# Designing an antibody Fv against a plant cupin domain

The target was the (S)-ureidoglycine aminohydrolase cupin domain-containing protein from Mesangiospermae.

Target sequence: MAPKGPSRHGAPFAVNRWGCPPSKFPWTYSAKETCYLLKGKVKVYPEGSADEYVEIKAGDFVVFPKGMSCTWDVSETVDKHYNFE

Starting Fv, numbered sequentially along each chain: VH: DVQLQESGPSLVKPSQTLSLTCSVTGDSITRRFYSWIRKFPGNRLEYMGYVHGPGNIYYNPSLKSRISITRDTSKNQYYLDLNSVTTEDTATYYCANDFGLYWGQGTLVTVSA VL: DIVLTQSPATLSVTPGNSVSLSCRASQSVKKYLHWYQQKSHESPRLLIKYATELESGIPSRFSGSGSGTDFTLSINSVETEDFGMYFCQQVEDMPATFGGGTKLEIK

This is the structural model for those sequences.
Amino acid sequence: MAPKGPSRHGAPFAVNRWGCPPSKFPWTYSAKETCYLLKGKVKVYPEGSADEYVEIKAGDFVVFPKGMSCTWDVSETVDKHYNFE
Amino acid sequence: DVQLQESGPSLVKPSQTLSLTCSVTGDSITRRFYSWIRKFPGNRLEYMGYVHGPGNIYYNPSLKSRISITRDTSKNQYYLDLNSVTTEDTATYYCANDFGLYWGQGTLVTVSA
Amino acid sequence: DIVLTQSPATLSVTPGNSVSLSCRASQSVKKYLHWYQQKSHESPRLLIKYATELESGIPSRFSGSGSGTDFTLSINSVETEDFGMYFCQQVEDMPATFGGGTKLEIK
Repeated sequence: MAPKGPSRHGAPFAVNRWGCPPSKFPWTYSAKETCYLLKGKVKVYPEGSADEYVEIKAGDFVVFPKGMSCTWDVSETVDKHYNFE
Repeated sequence: DVQLQESGPSLVKPSQTLSLTCSVTGDSITRRFYSWIRKFPGNRLEYMGYVHGPGNIYYNPSLKSRISITRDTSKNQYYLDLNSVTTEDTATYYCANDFGLYWGQGTLVTVSA
Repeated sequence: DIVLTQSPATLSVTPGNSVSLSCRASQSVKKYLHWYQQKSHESPRLLIKYATELESGIPSRFSGSGSGTDFTLSINSVETEDFGMYFCQQVEDMPATFGGGTKLEIK
């Protein structure tokens, strides 16, 4: 599991921006994604894990590896910057 | 203000592919979820699927062998293809953002021999 | 899929009276339930999001309540422009399914 890493403040890059309301949906990463969460709260469940998750909150900097499948369970409206590699 | 507008043919023959375009103005389609939803005669609504900003696509399992959703971010458009249609696919088709927060005006597609 | 069952299928009301419309989910959707109005020849219009949050521009005679599996849309003092179809939708789990609708008509 690699979705959570240390992060502090600010958006380090002028990159893509996306947001979503509270909801629960699947996600498969076709490319490595670097993500900085500006707003929100989400539990990310890796494929095959019913009870194991990583919580991502505003201010977190996270890397999602290429090929990862998961479920996003969003409890607070998300606003994020992201970039692909 | 975000506006969504469906376009495409109003009549499709059985076994053909139904193809629709949603043109979005007022915001980038990469900023949110963008959905296709249809309403059958008799007032039944069906959620068909979405594409979201980072590019992930969801298809309702009831349609997954027949449905394709694609997009062109340079035109700010996203598309629906529904293969092998039957008369049971006759419906008003809507594009929408965020699962139905804002809707286009809808386009009636009739499947008839 | 999460099934949403709306009742009654048709509700006849005299303008000025109040009504309640029911939406019941086959499993908990928490508060992730939206209500829409659709009049003839129009697109659906969002009224209430997340069970209780009134959408901007919607008259305050509309309100929503409930959580989990049982949800209610209330219309206090129905007006003639309120007649039409009402749908609920859940966004807790994909696909984001809709209820079968309630037709609100003049008595």

All structures and effects here came from computational prediction, not from measurement.

## Step 1: VH P54A + VH D98I + VL D93G

In the starting design, the first incumbent, VH P54 rested against the target's W18, W27 and Y82. VH D98 lay against P21, and VL D93 grazed K24. (Residues without a VH or VL label belong to the target.)

The predicted effect was strongly negative, and the variant could not be placed reliably. Alanine offers those aromatic rings less surface than proline, though any of the mutations could have been responsible.

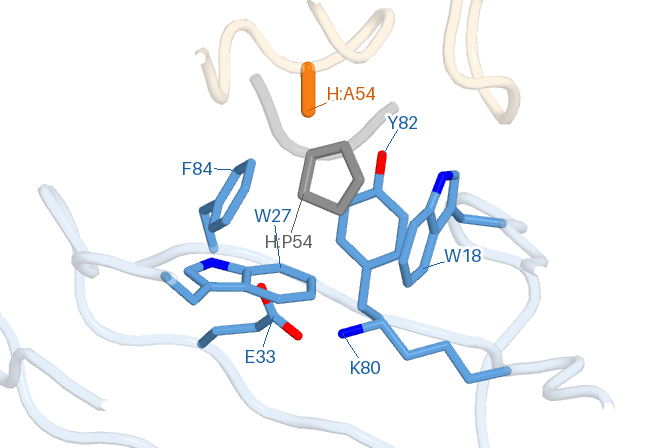
VH P54A overlaid on the earlier pose near W18, W27 and Y82, with the old side chain gray, the new one orange and target residues blue. Here and below, any dashes link polar atoms that lie close in one sampled model; the description keeps to bonds found in a majority of the models.

## Step 2: VH Y58E + VH D98Y + VH F99Y

VH Y58 contacted P26, VH D98 contacted P21, and VH F99 sat against S23.

This variant scored far below the incumbent, with no dependable binding geometry. Aromatic rings stack well on proline, so putting glutamate beside P26 may have been costly.

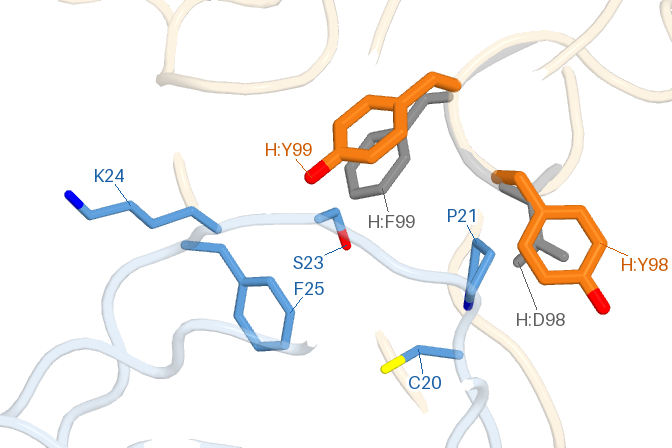
VH D98Y + VH F99Y overlaid on the earlier pose near P21 and S23.

## Step 3: VH Y50I + VL K30Y + VL E92Y + VL M94W

VH Y50 leaned on F25, and VL M94 on F25 and P26. VL K30 formed a salt bridge with D73, while VL E92 sat close to that same negative charge.

The predicted effect was large and negative, and the pose was uncertain. Removing a possible repulsion also came with losing the salt bridge's lysine and crowding in bulky rings.

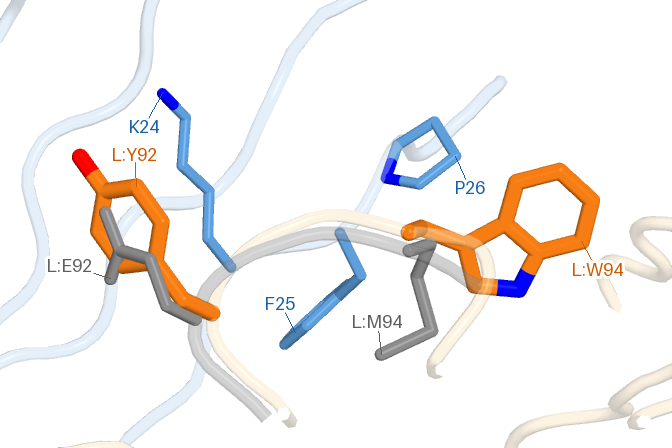
VL M94W + VL E92Y beside K24, F25 and P26.

## Step 4: VH R32K + VH F33L + VL Y32H + VL E92I

VH R32 made a backbone hydrogen bond with W18, and VH F33 nestled against W18, C20 and F25. VL Y32 covered P22 and S23 and hydrogen-bonded to the V74 backbone. VL E92 neighbored D73.

The combination scored well below the incumbent, without a trustworthy pose. Leucine keeps phenylalanine's greasiness but not its flat face, which may matter against W18 and F25.

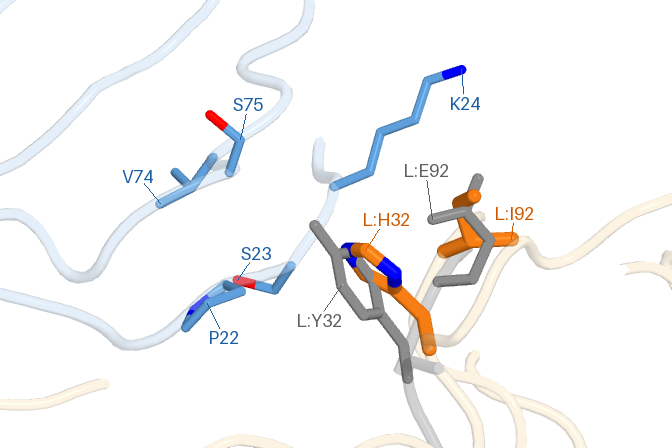
VL Y32H + VL E92I beside P22, S23, K24 and V74.

## Step 5: VH R32V + VH F33L + VL Y32F

These mutations replaced the backbone partner of W18, the ring against W18, C20 and F25, and the tyrosine bonded to V74.

Here too the predicted effect was sharply negative and the placement unreliable. VH F33L was shared with step 4, making it a suspect, but phenylalanine at VL 32 also lacks a hydroxyl to offer V74.

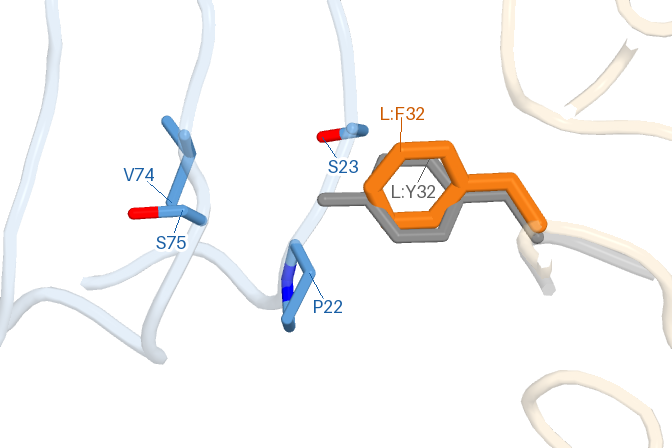
VL Y32F beside P22, S23 and V74.

## Step 6: VH N56S + VL K30P

VH N56 lay on W27 and hydrogen-bonded to the T28 backbone. VL K30 paired with D73.

The pair scored far below the incumbent. Serine still touched W27 but lost the T28 bond, proline made no lasting contact, and VL Y32 came away from S23. Giving up polar anchors on both chains probably outweighed any relief from VL E92 no longer sitting near D73.

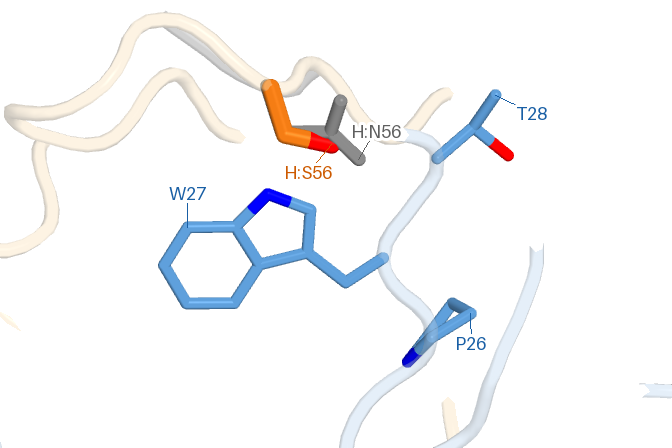
VH N56S beside P26, W27 and T28.

## Step 7: VH R32S + VH H52I + VL Y32M + VL E92W

VH R32 bonded to W18 through the backbone, and VH H52 touched W18 and W27. VL Y32 engaged P22, S23 and V74, with VL E92 near D73.

A large negative effect was predicted, and no convincing pose emerged. Isoleucine and methionine both replaced polar rings, possibly sacrificing stacking and hydrogen bonding together.

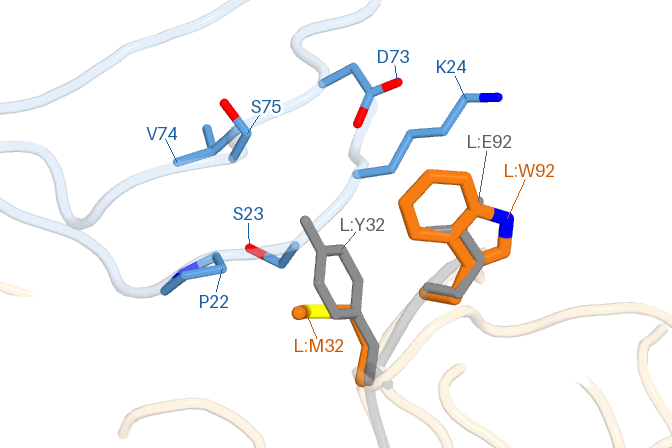
VL Y32M + VL E92W overlaid on the earlier pose near P22, S23, D73 and V74.

## Step 8: VH H52Y + VH F99H + VL Y50I

VH H52 met W18 and W27, and VH F99 met S23. VL Y50 rested on P22 and hydrogen-bonded to its backbone.

The variant fell far below the incumbent. The new tyrosine kept both tryptophans and bonded to the P26 backbone, but VH P54 slid off those tryptophans toward F84, and VH G53 lost its backbone bond with Y82. Histidine only brushed S23, isoleucine touched P22 without a hydrogen bond, and VL K30 ended up near the like-charged K24. The larger ring may have displaced its own loop.

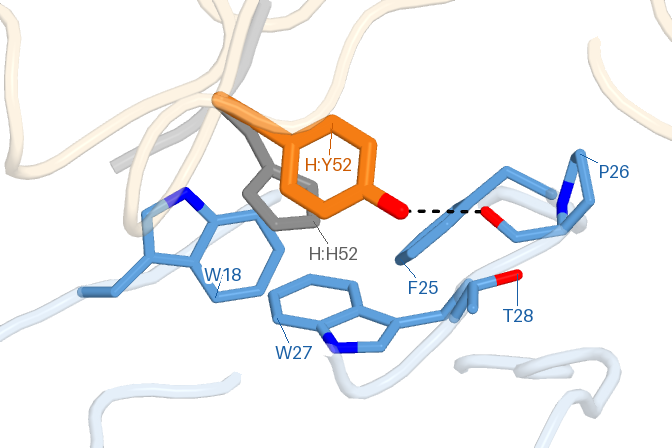
VH H52Y beside W18, P26 and W27.

## Step 9: VH Y58F + VH D98N + VL Y32S

The original residues contacted P26 (VH Y58), P21 (VH D98), and P22, S23 and V74 (VL Y32).

The predicted effect was negative. Asparagine held on to P21, but phenylalanine only skimmed P26, and the bond between VH R32 and W18 disappeared. Serine merely grazed P22 and was probably too short to reach V74.

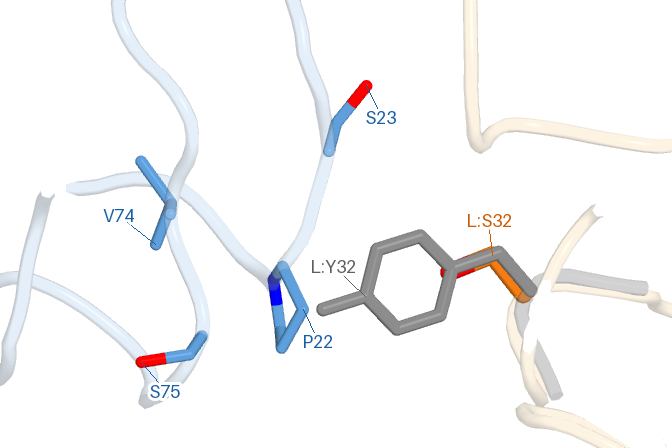
VL Y32S beside P22, S23 and V74.

## Step 10: VH T30W + VH Y58F + VL Y32D + VL Y50W

VH T30 lightly touched R17, W18 and Y82, while VH Y58 lay on P26. Both VL tyrosines contacted P22, with VL Y32 also reaching S23 and V74.

This set scored far below the incumbent and left the pose unresolved. Aspartate at VL 32 would bring negative charge toward D73, and the tryptophans may have lacked room.

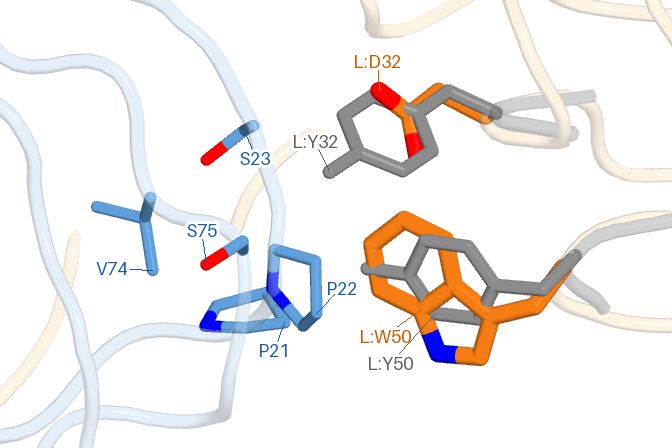
VL Y32D + VL Y50W overlaid on the earlier pose near P22, S23 and V74.

## Step 11: VH H52L + VH P54W + VH N56I + VL Y32H

All three VH residues touched W27. VH H52 and VH P54 also met W18, the proline reached Y82, and VH N56 bonded to T28. VL Y32 spanned P22, S23 and V74.

The predicted effect was heavily negative, with no reliable placement. Isoleucine cannot make a side-chain hydrogen bond, and rebuilding so much of CDR-H2 may have spoiled its fit around W27.

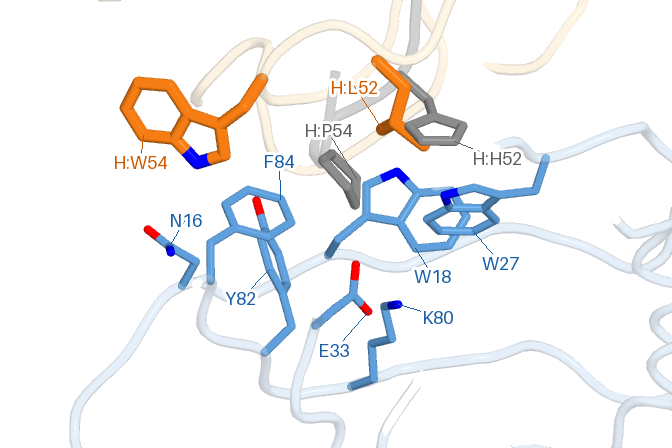
VH P54W + VH H52L overlaid on the earlier pose near W18, W27 and Y82.

## Step 12: VL Y32R + VL V91M

VL Y32 covered P22 and S23 and bonded to the V74 backbone. VL V91 made only glancing contact with P22, S23 and K24.

The pair scored above the incumbent and replaced it. Arginine kept S23 and the V74 bond, gave up P22, and added a salt bridge with D73. Methionine settled against S23 and made a backbone-to-backbone hydrogen bond with K24. Arginine's reach and positive charge plausibly suited this site, though neither mutation was tried alone.

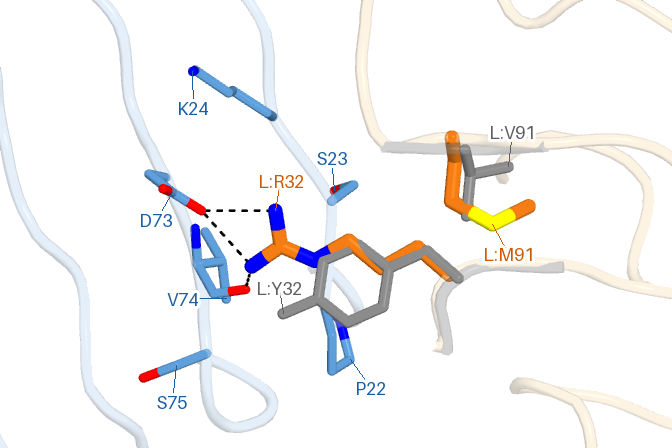
VL Y32R + VL V91M beside S23, K24, D73 and V74.

## Step 13: VH R32H + VH P54L + VH L101K + VL M91V

VH R32 bonded to W18, VH P54 touched W18, W27 and Y82, and VH L101 had no consistent contact. VL M91 engaged S23 and K24.

The predicted effect was strongly negative, and the pose became uncertain. Restoring valine may have undone part of step 12's gain, but the VH mutations prevented a clean test.

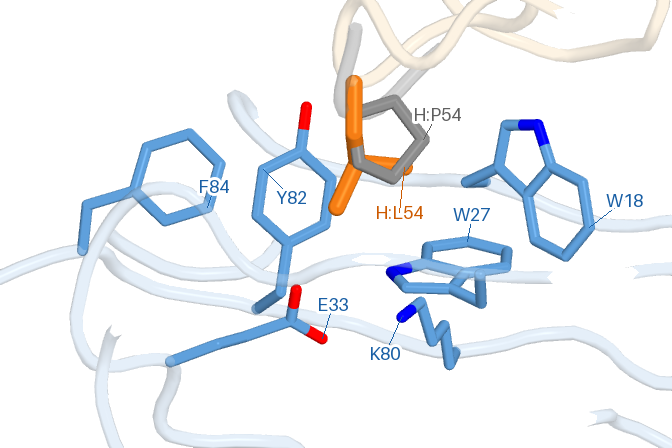
VH P54L beside W18, W27 and Y82.

## Step 14: VH T30S + VH R32Y + VH G53Y + VL Y50D

VH T30 brushed R17 and W18. VH R32 and VH G53 made backbone hydrogen bonds with W18 and Y82, respectively. VL Y50 lay on P22 and bonded to its backbone.

The predicted effect was positive, and all four mutations were carried forward. VH Y53 fitted among W18, W27, E33, K80, Y82 and F84, hydrogen-bonding to E33 and K80. VH S30 and VH Y32 touched the target only lightly, and VL D50 kept P22 without the hydrogen bond.

Elsewhere, VH F99 and VH L101 gained P21 and VL R32 gained P22, while VH P54 left W18 and Y82 and VH Y50 eased off F25. The likeliest benefit was tyrosine filling a partly aromatic, partly charged pocket that glycine had left empty.

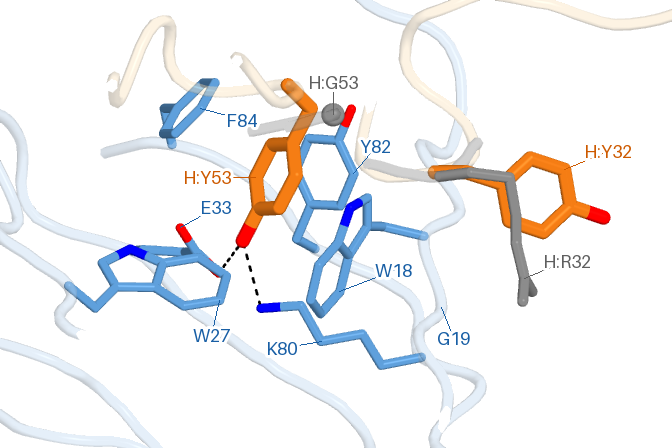
VH G53Y + VH R32Y beside W18, W27, E33, K80 and Y82.

## Step 15: VH Y53L + VH F99L

VH Y53 occupied that pocket, bonded to E33 and K80. VH F99 contacted P21 and S23.

This variant scored below the incumbent. VH L53 retained just W27 and Y82, and VH L99 just P21. Neighboring contacts shifted both ways, with VH H52 gaining a bond to W18 and VH Y50 losing one to P26. Hydrophobic bulk alone seemed a poor substitute for tyrosine's ring and hydroxyl.

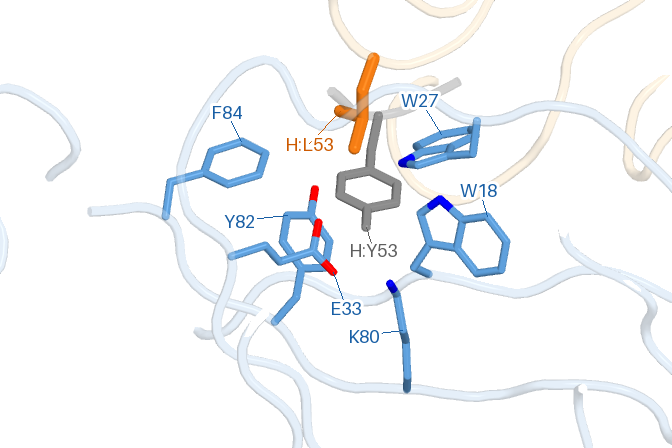
VH Y53L beside W27, E33, K80 and Y82.

## Step 16: VH Y50V + VH H52R + VH D98V

VH Y50 hydrogen-bonded to the P26 backbone, VH H52 touched W18 and W27, and VH D98 touched P21.

The predicted effect was steeply negative, without a credible pose. Valine cannot supply tyrosine's hydrogen bond, and arginine may have fitted poorly beside the tryptophans.

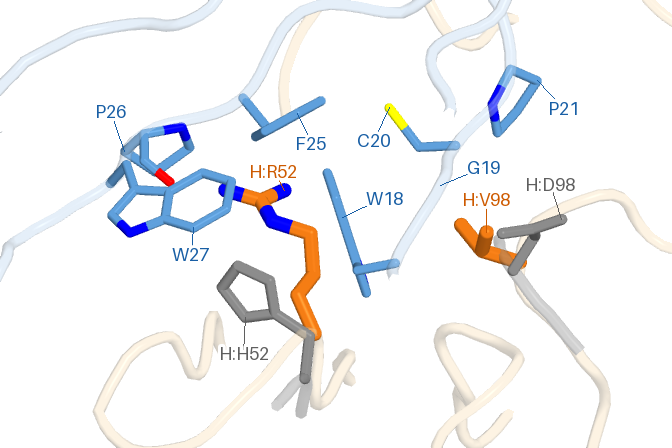
VH H52R + VH D98V overlaid on the earlier pose near W18, P21 and W27.

## Step 17: VH P54H + VH G55D + VH F99L

VH P54 now rested only on W27, VH G55 had no stable contact, and VH F99 met P21 and S23.

The variant scored above the incumbent and took its place. Histidine lay against W27, Y29, S30 and F84, hydrogen-bonding to E33 and to both the side chain and backbone of S30. VH D55 stayed clear of the target, and VH L99 kept only P21. VH F33 gained W27 and VL M91 gained P21, while VH Y50 lost its P26 bond, VL M94 left F25, and VL E92 was no longer near D73.

The compact, polar histidine ring probably drove the gain. VH F99L appeared here and in step 15, which suggests that VH Y53L caused that earlier drop.

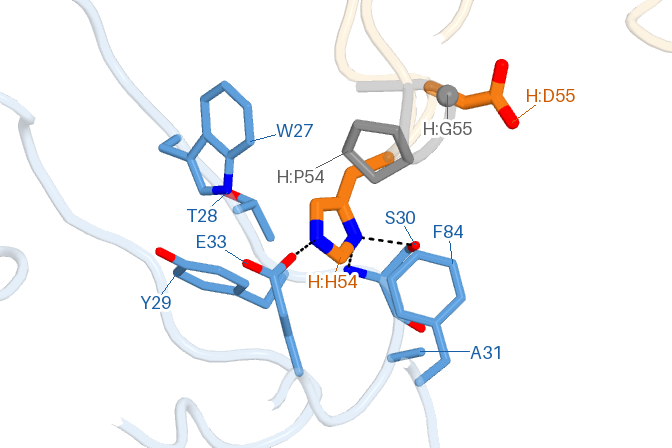
VH P54H + VH G55D beside W27, Y29, S30, E33 and F84.

## Step 18: VH R31E + VH Y50S + VL E92G

VH R31 lay against the like-charged R17, formed a salt bridge with D79 and bonded backbone-to-backbone with G19. VH Y50 grazed F25 and P26, and VL E92 grazed K24.

The result scored far below the incumbent. Glutamate kept the G19 bond and traded the D79 salt bridge for one with R17. Serine lost touch with the target, glycine still brushed K24, and VL M94 regained F25. These contacts did not explain so large a drop.

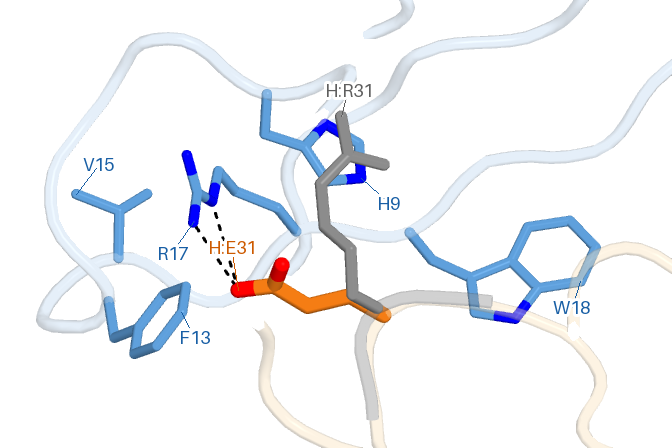
VH R31E near R17 and W18, with the old binder overlaid on the new pose.

## The best design

The step 17 design finished on top, scoring far above the start with a confidently predicted interface. It carried VH T30S + R32Y + G53Y + P54H + G55D + F99L and VL Y32R + Y50D + V91M.

Final sequence: VH: DVQLQESGPSLVKPSQTLSLTCSVTGDSISRYFYSWIRKFPGNRLEYMGYVHYHDNIYYNPSLKSRISITRDTSKNQYYLDLNSVTTEDTATYYCANDLGLYWGQGTLVTVSA VL: DIVLTQSPATLSVTPGNSVSLSCRASQSVKKRLHWYQQKSHESPRLLIKDATELESGIPSRFSGSGSGTDFTLSINSVETEDFGMYFCQQMEDMPATFGGGTKLEIK

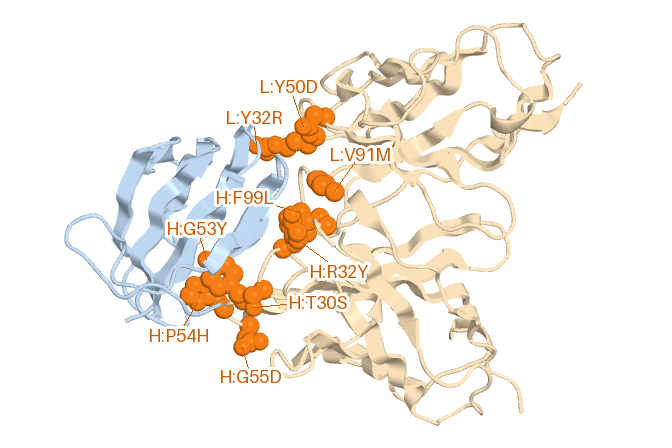
The final complex, with the target pale blue, the binder pale orange and the mutated side chains as orange spheres.

## What this target wants

The predictions favor polar rings in CDR-H2: tyrosine at VH 53 to fill the aromatic pocket and bond with E33 and K80, and histidine at VH 54 to reach S30 and E33. They also favor keeping VH F33 against W18, C20, F25 and W27, VH H52 on W27, VH N56 bonded to T28, and VH R31 paired with G19 and D79.

On the light chain, they favor positive charge facing D73, from lysine at VL 30 and arginine at VL 32, which also reaches the V74 backbone. Methionine at VL 91 joins VH D98, L99 and L101 around P21.

They disfavor short or nonpolar residues at VL 32, leucine at VH 33 or 53, and replacing VH Y50 or H52. Because mutations always came in groups, these warnings are inferences, and the design's predicted binding remains untested.